The starting design is a 76-residue minibinder with two helices, and it has no reliably predicted position on its target, a Coenzyme Q-binding protein COQ10 START domain-containing protein from Bdellovibrionota. All structures and effects on binding described here are computed, not measured in a laboratory.

Target sequence: MASATKTVTMKAPAEKIYQVLRDYEAYSEFMDGVTSVKVISESGNETKAEYSINMIKKFSYVLNLVHEENKSIKWSFVEGDIFSVNSGSWELSDNGDGTTEVVYSVEVDIKVRMMGAGMITKKLTEVQLPILLNSVEKRAQNL

Starting design: MSDKEIRKAIRELLRPYSKLVHKLVNLYQDMEDSILQYPNDPSAIEHRKRLSRAMEKTWIQIMAIQKQVNALEAML

Computed backbone of the complex, before any changes:
């Protein structure tokens, strides 16, 4: 089990950051390791989406995502490969000056047994997160 | 097999299992460092293909040992 919370100021308005984060099927265009995202269903502010990733090898899994326009996206694991836990949130607070305070929270665990899981999940939260945040900011700046 | 023999077999499997997990972690770190530092370098791109194949092979080896350990534990 690994969890992380990161607070960063992104040089983009919340509306643009939200547009990036909410466009689930476009993630393969700018997030390394995501090969596709397919929306399975939508109902109100909830979306079920299937992610295909190339981490270690090709894996697929389904998340349930709940959004609040320009403010937040929260997700939880439904089913699939590699993960036993995958949940988290994006929380956006527009600063009014062209920048946004972004709080990213994530909790992950993988199906590798106890002796190995901690090292892999630690790398996911310590190494991957800065890259992810930069990719989101860069994409939002080019909208 | 006795419980003592089963537990010994598990311990012997966990040693290479641990080494493979450390190998996977190192391969994963090398991949991420390469992407960050040299995203578009042709030589680094070729190296990342080799890292990807090594990571997949290592994952398959880890999961094979984990299956063996799970089967032995079910016998206890």
């Amino acid at each position: 089990m690994a969890s992380a919370t990161k607070t960063v100021t992104m040089k983009a308005p919340a509306e643009k950051i939200y547009q990036v984060l909410r466009d689930y099927e476009a993630y393969s265009e700018f997030m390394d390791g995501v090969t596709s995202v397919k929306v399975i269903s939508e109902s109100g502010n909830e979306t079920k989406a299937e992610y295909s990733i190339n981490m270690i090898k090709k894996f697929s899994y389904v998340l349930n995502l709940v959004h609040e326009e320009n403010k937040s996206i929260k997700w939880s694991f439904v089913e699939g490969d590699i993960f036993s836990v995958n949940s988290g949130s994006w929380e956006l607070s527009d600063n009014g000056d062209g920048t946004t305070e972004v709080v990213y929270s994530v909790e992950v665990d993988i199906k590798v047994r106890m002796m190995g899981a901690g090292m892999i999940t630690k790398k996911l939260t310590e190494v991957q997160l800065p890259i992810l945040l930069n990719s989101v900011e860069k994409r939002a700046q080019n909208l | 097999m006795s419980d003592k023999e089963i537990r010994k077999a598990i311990r012997e499997l966990l040693r290479p299992y641990s080494k493979l997990v450390h190998k996977l972690v190192n391969l994963y770190q090398d991949m991420e460092d390469s992407i960050l530092q040299y995203p578009n370098d042709p030589s680094a791109i070729e190296h990342r293909k080799r890292l990807s194949r090594a990571m997949e092979k290592t994952w398959i080896q880890i999961m094979a040992i984990q299956k063996q350990v799970n089967a032995l534990e079910a016998m206890l």

Each candidate makes one substitution in the parent, meaning the best design up to that point.

## Candidate 1: Y17Q

Tyr17, in the binder's first helix, has no contacts that can be assigned in the starting design. With Y17Q, predicted binding is stronger, and this candidate becomes the parent. Gln17 only brushes Met114 and Met115 in a target loop, so the gain may owe more to removing the bulky ring than to any new contact.

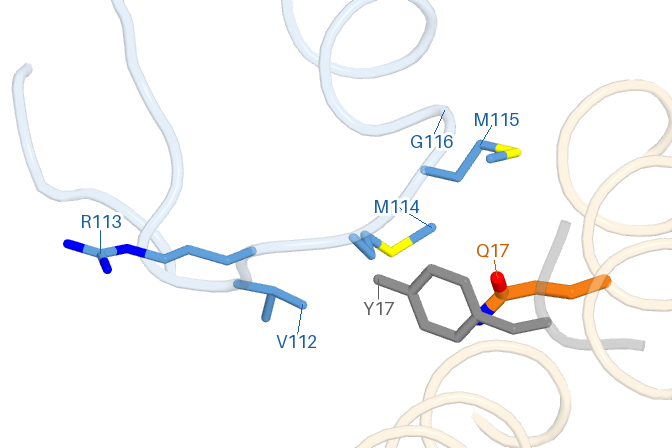
Y17Q, with the old side chain in gray, the new one in orange, and target residues Val112 through Gly116 in blue. Dashes in these pictures mark polar contacts in a single prediction; the text counts only contacts that most of the models share.

## Candidate 2: E56D

Glu56, in the binder's second helix, lies against target Lys57 and shares a backbone-to-backbone hydrogen bond with target Ile56. E56D scores far below the parent and is dropped. The binder can no longer be placed with confidence. Aspartate keeps the charge but is shorter and less suited to a helix, which may disturb both interactions.

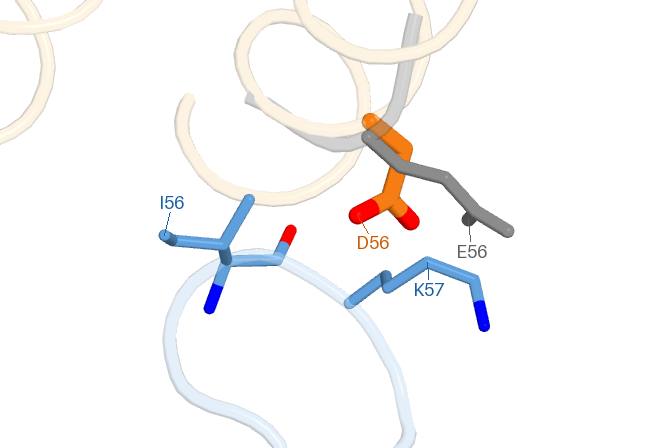
E56D laid onto the parent's pose, beside target Ile56 and Lys57.

## Candidate 3: H22F

His22 of the first helix rests on target Met119. Predicted affinity decreases with H22F, so histidine stays. Phe22 meets the same methionine, and the contacts do not explain the loss.

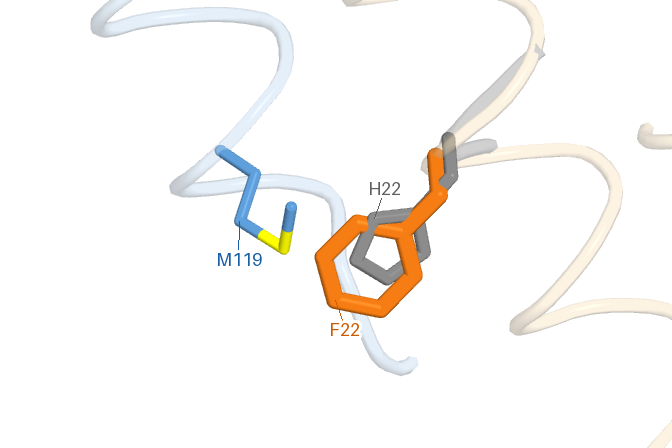
H22F next to target Met119.

## Candidate 4: W59E

From the second helix, Trp59 reaches target Ile56, Lys57, Phe59, Ile82 and Ile120. W59E is predicted to destabilize the complex greatly and is not kept. No dependable binding arrangement remains, probably because a small, charged side chain cannot cover this mostly nonpolar patch as the broad indole ring does.

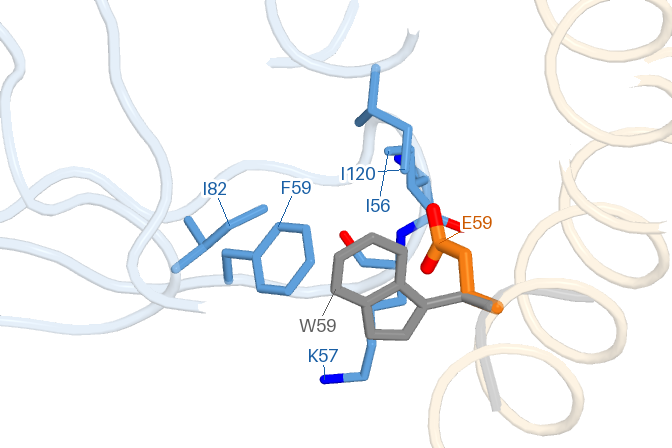
W59E overlaid on the parent's pose, among target Ile56, Lys57, Phe59, Ile82 and Ile120.

## Candidate 5: V21K

Val21, in the first helix, sits against target Gly116, Met119 and Ile120. Predicted binding is much weaker with V21K, and the parent stands. The binder's position becomes uncertain. A likely cause is that lysine brings both extra length and a charge into a close, nonpolar space.

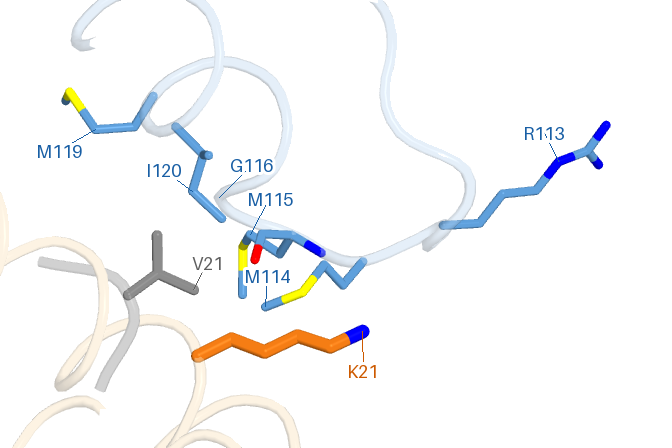
V21K with target Arg113 through Gly116, Met119 and Ile120.

## Candidate 6: S18M

Ser18 of the first helix makes no consistent contact with the target. S18M scores far above the parent and is carried forward along with Y17Q. Met18 lies against target Met115 and Gly116. Its longer, flexible, nonpolar side chain appears to span a gap to the loop that serine cannot reach across.

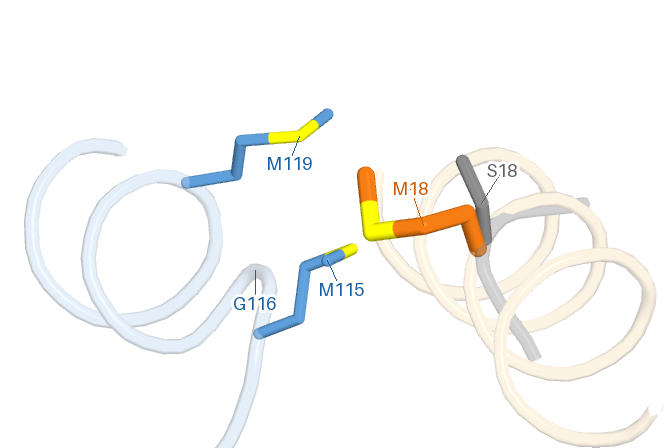
S18M near target Met115, Gly116 and Met119.

## Candidate 7: M55Y

The binder's Met55, in the second helix, leans on target Ile56. With M55Y, predicted affinity decreases sharply, and methionine is retained. The prediction no longer settles on a binding position, perhaps because a rigid aromatic ring cannot adapt to the space that a flexible methionine occupies.

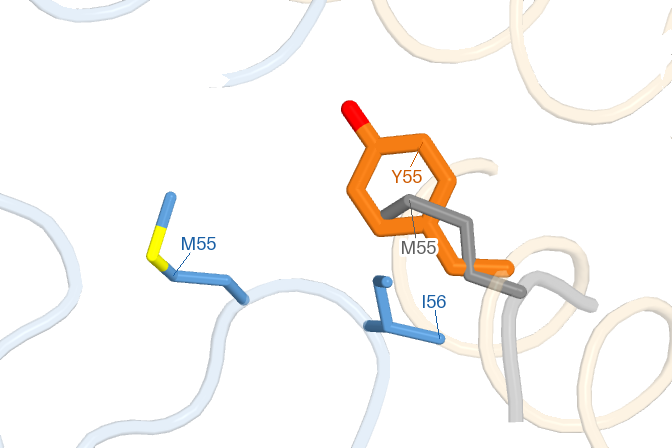
The binder's M55Y beside the target's Met55 and Ile56.

## Candidate 8: Q17M

The parent's Gln17 is in light contact with target Met114 and Met115. Q17M makes predicted binding much weaker and is discarded. Met17 settles against Met115, while farther along the helix the binder's Gln29 loses its packing against target Lys123. The new contact may shift the helix unfavorably. Since glutamine also outranks tyrosine, a modest polar side chain seems to suit this spot.

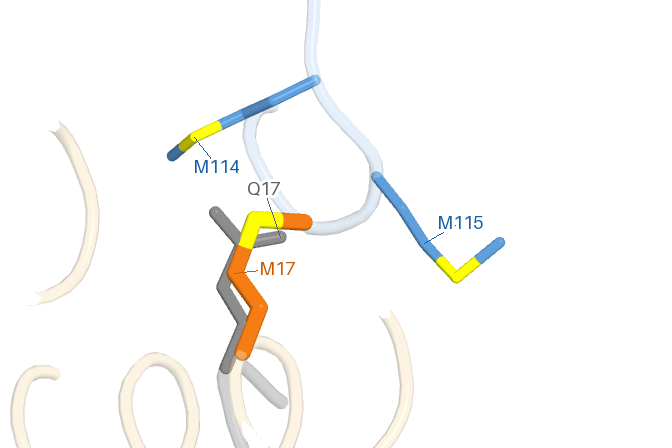
Q17M alongside target Met114 and Met115.

## Candidate 9: Q29R

Gln29, in the first helix, both hydrogen-bonds to target Lys123 and lies against it. Q29R scores below the parent, which is kept. Arg29 only grazes the lysine, and the binder's Glu32 loses target Val127, although its Trp59 gains contact with target Ile82 and Ile120. The likely cost is replacing a hydrogen-bond acceptor with a positive charge beside another positive charge.

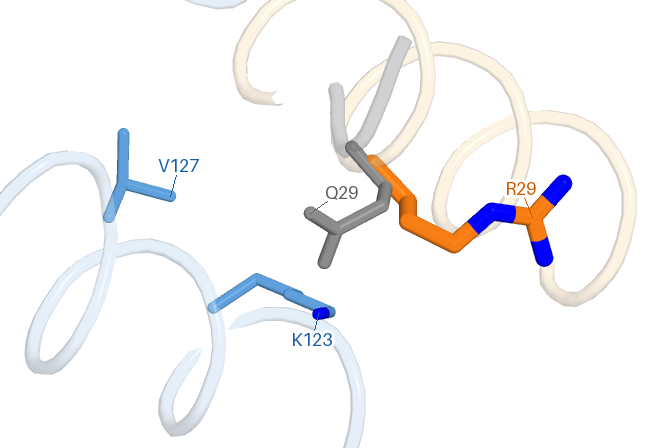
Q29R with target Lys123 and Val127.

## Candidate 10: Q66F

Gln66 of the second helix hydrogen-bonds to the backbone of target Arg113 and touches target Met114. Q66F is predicted to destabilize the complex and is set aside. Phe66 lies along target Val112, Arg113 and Met114, but its ring cannot form the hydrogen bond. The wider nonpolar contact apparently fails to make up for that.

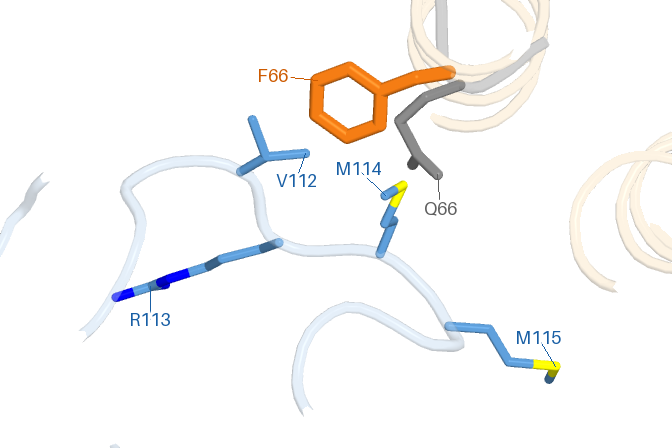
Q66F beside target Val112 through Met115.

## Candidate 11: V21F

V21F replaces the binder's valine that faces target Gly116, Met119 and Ile120. The candidate scores far below the parent, so Val21 remains. There is no trustworthy pose from which to read new contacts. Phenylalanine is nonpolar yet shares lysine's fate, which suggests that this site has little room for a larger side chain.

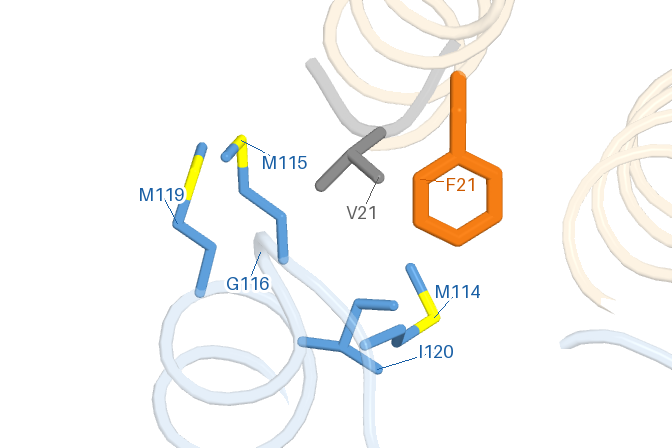
V21F placed on the parent's pose, with target Met114, Met115, Gly116, Met119 and Ile120.

## Candidate 12: E32G

Glu32, in the first helix, presses against Val127 and Ile131 on a helical part of the target. Predicted affinity increases greatly with E32G, which joins Y17Q+S18M in the parent. Gly32 hardly reaches those two residues, but binder Val25 now meets target Ile120 and binder Leu36 meets target Pro130, while binder Tyr28 loses target Met55. Removing a charged side chain from a nonpolar surface may let the helices draw closer, outweighing glycine's usual cost to helix stability.

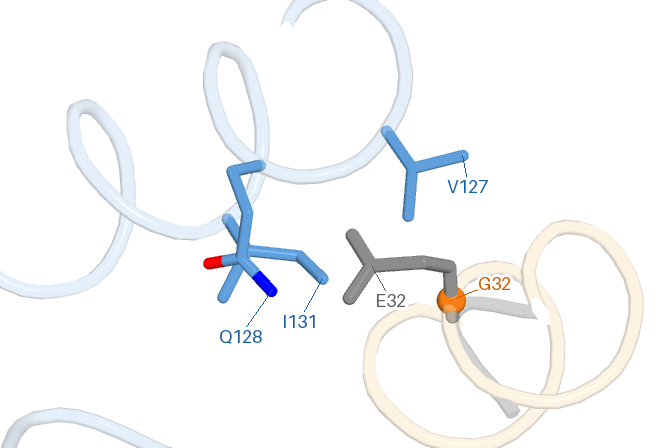
E32G opposite target Val127, Gln128 and Ile131.

## Candidate 13: M31K

Met31 of the first helix has no regular partner on the target. M31K leaves predicted binding about the same and is not adopted. Lys31 skims the target's Met55, and the binder's Trp59 picks up target Ile82. The position probably lies far enough toward the rim for a charge to remain in water.

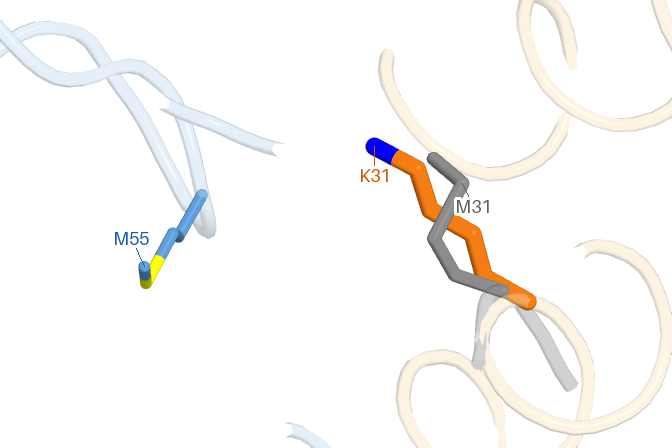
M31K near the target's Met55.

## Candidate 14: E56W

The parent's Glu56 contacts target Lys57, with its backbone hydrogen-bonded to that of target Ile56. Predicted binding is weaker with E56W, and glutamate stays. Trp56 still touches Lys57, but the hydrogen bond is gone, and the binder's Trp59 loses the target's Phe59. Taken with E56D, this suggests that glutamate's length and charge together help hold the two backbones in line.

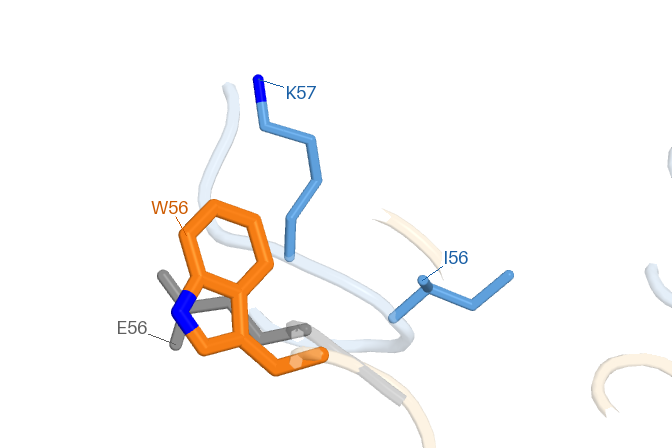
E56W with target Ile56 and Lys57.

## Candidate 15: H22M

H22M replaces the binder's histidine lying against target Met119. It scores about level with the parent, which is unchanged. Met22 keeps that contact, and the binder's Met55 gains one with target Ile56. Added hydrophobicity seems to offer nothing here, though flexible methionine may be easier to accommodate than phenylalanine.

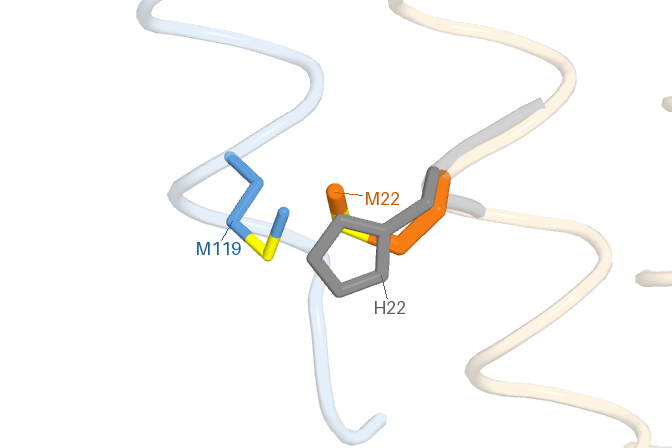
H22M beside target Met119.

## Candidate 16: V25I

Val25, in the first helix, fits against target Met119, Ile120 and Lys123. Predicted affinity is essentially unchanged by V25I, and valine is kept. Ile25 holds Met119 and Lys123 but not Ile120. The binder's Met18 gains target Met119, while its Val21 loses target Gly116 and Met119. The extra methyl group seems to rearrange the packing without improving it.

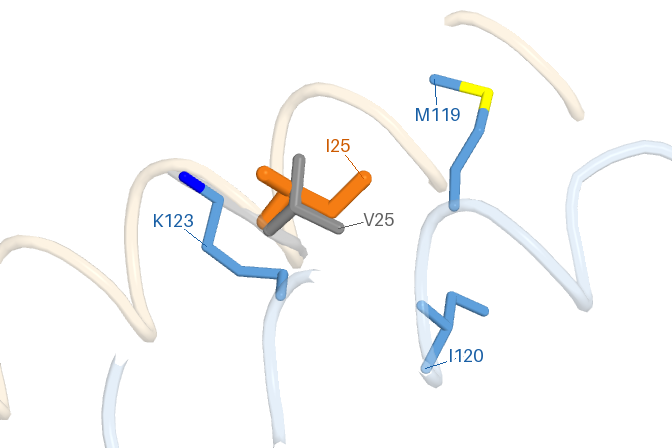
V25I among target Met119, Ile120 and Lys123.

## Candidate 17: Y28Q

Tyr28 of the first helix spreads over target Lys123, Leu124, Val127 and Gln128, and hydrogen-bonds to the last of these. With Y28Q, predicted binding is much the same, so the parent stands. Gln28 keeps contact with Lys123 and hydrogen-bonds to the backbone of target Ile120, while binder Met18 loses target Gly116. The new bond may compensate for what the ring supplied.

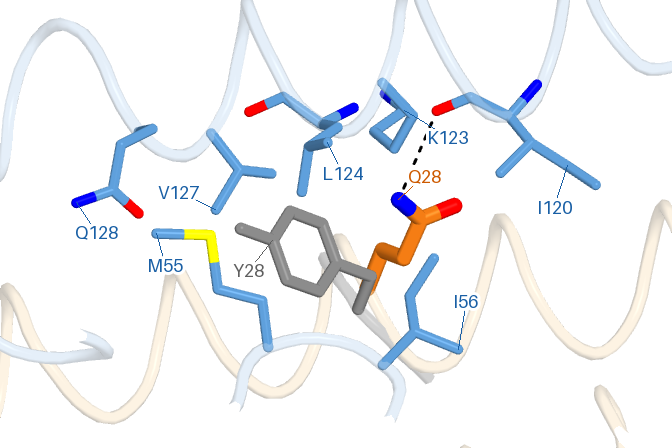
Y28Q with target Met55, Ile56, Ile120, Lys123, Leu124, Val127 and Gln128.

## Candidate 18: I62L

Ile62, in the second helix, rests against target Met114. I62L is predicted neither to stabilize nor to destabilize the complex appreciably, and is not carried forward. Leu62 makes only glancing contact with target Met114 and Ile120. Elsewhere, binder Tyr28, Met55 and Met63 gain contact with target Met55, Ile56 and Met114, respectively, which may offset the looser local fit.

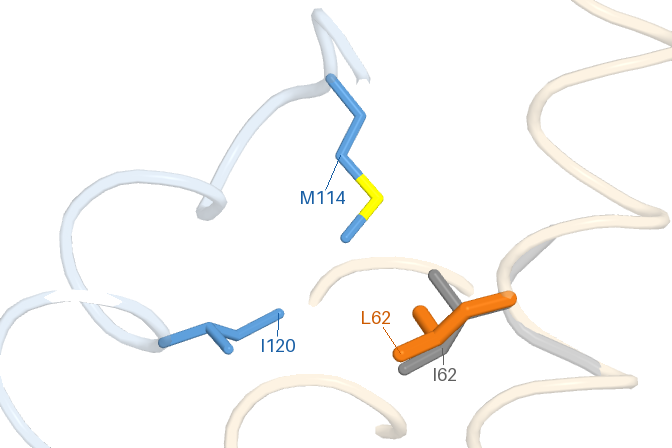
I62L near target Met114 and Ile120.

## The best design and what the predictions favor

The highest-ranked design is candidate 12, carrying Y17Q+S18M+E32G. Its predicted binding is much stronger than that of the starting design, and its interface is modelled with confidence.

Final sequence: MSDKEIRKAIRELLRPQMKLVHKLVNLYQDMGDSILQYPNDPSAIEHRKRLSRAMEKTWIQIMAIQKQVNALEAML

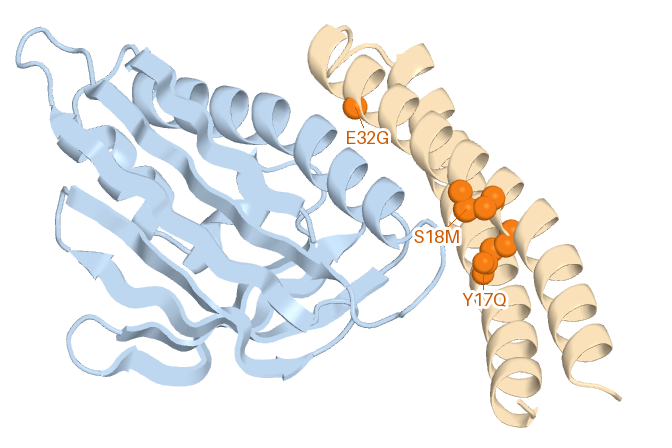
The whole final complex, with the target in pale blue, the binder in pale orange, and the Y17Q+S18M+E32G sites as orange spheres.

The predictions favor a closely fitted, mostly nonpolar face with a few well-placed hydrogen bonds. The binder's first helix runs from the target loop at Met114 to Gly116 along the helical surface from Met119 to Ile131. At the loop end, the binder does best with glutamine rather than tyrosine or methionine at 17, a long nonpolar methionine at 18, and a compact valine at 21. Farther along, binder Gln29 supplies a hydrogen bond to target Lys123, and glycine is much preferred to glutamate at 32, opposite target Val127 and Ile131.

On the second helix, the predictions favor the large ring of Trp59 against target Ile56, Lys57 and Phe59, supported by the binder's flexible Met55 and its Glu56. Binder Gln66 adds a hydrogen bond to the backbone of target Arg113. Binder positions 22, 25, 28, 31 and 62 each accept an alternative with little predicted change. The binder's Leu14, Leu24, Ile35, Leu36 and Met63 also touch the target, but their importance is untested.

The changes to avoid in the binder, going by predicted affinity, are a larger side chain at 21, a charge in place of the ring at 59, a positive charge at 29, and aspartate or tryptophan at 56. Adding aromatic bulk is no general remedy on this nonpolar surface, as phenylalanine at 21, 22 or 66 and tyrosine at 55 all weaken predicted binding.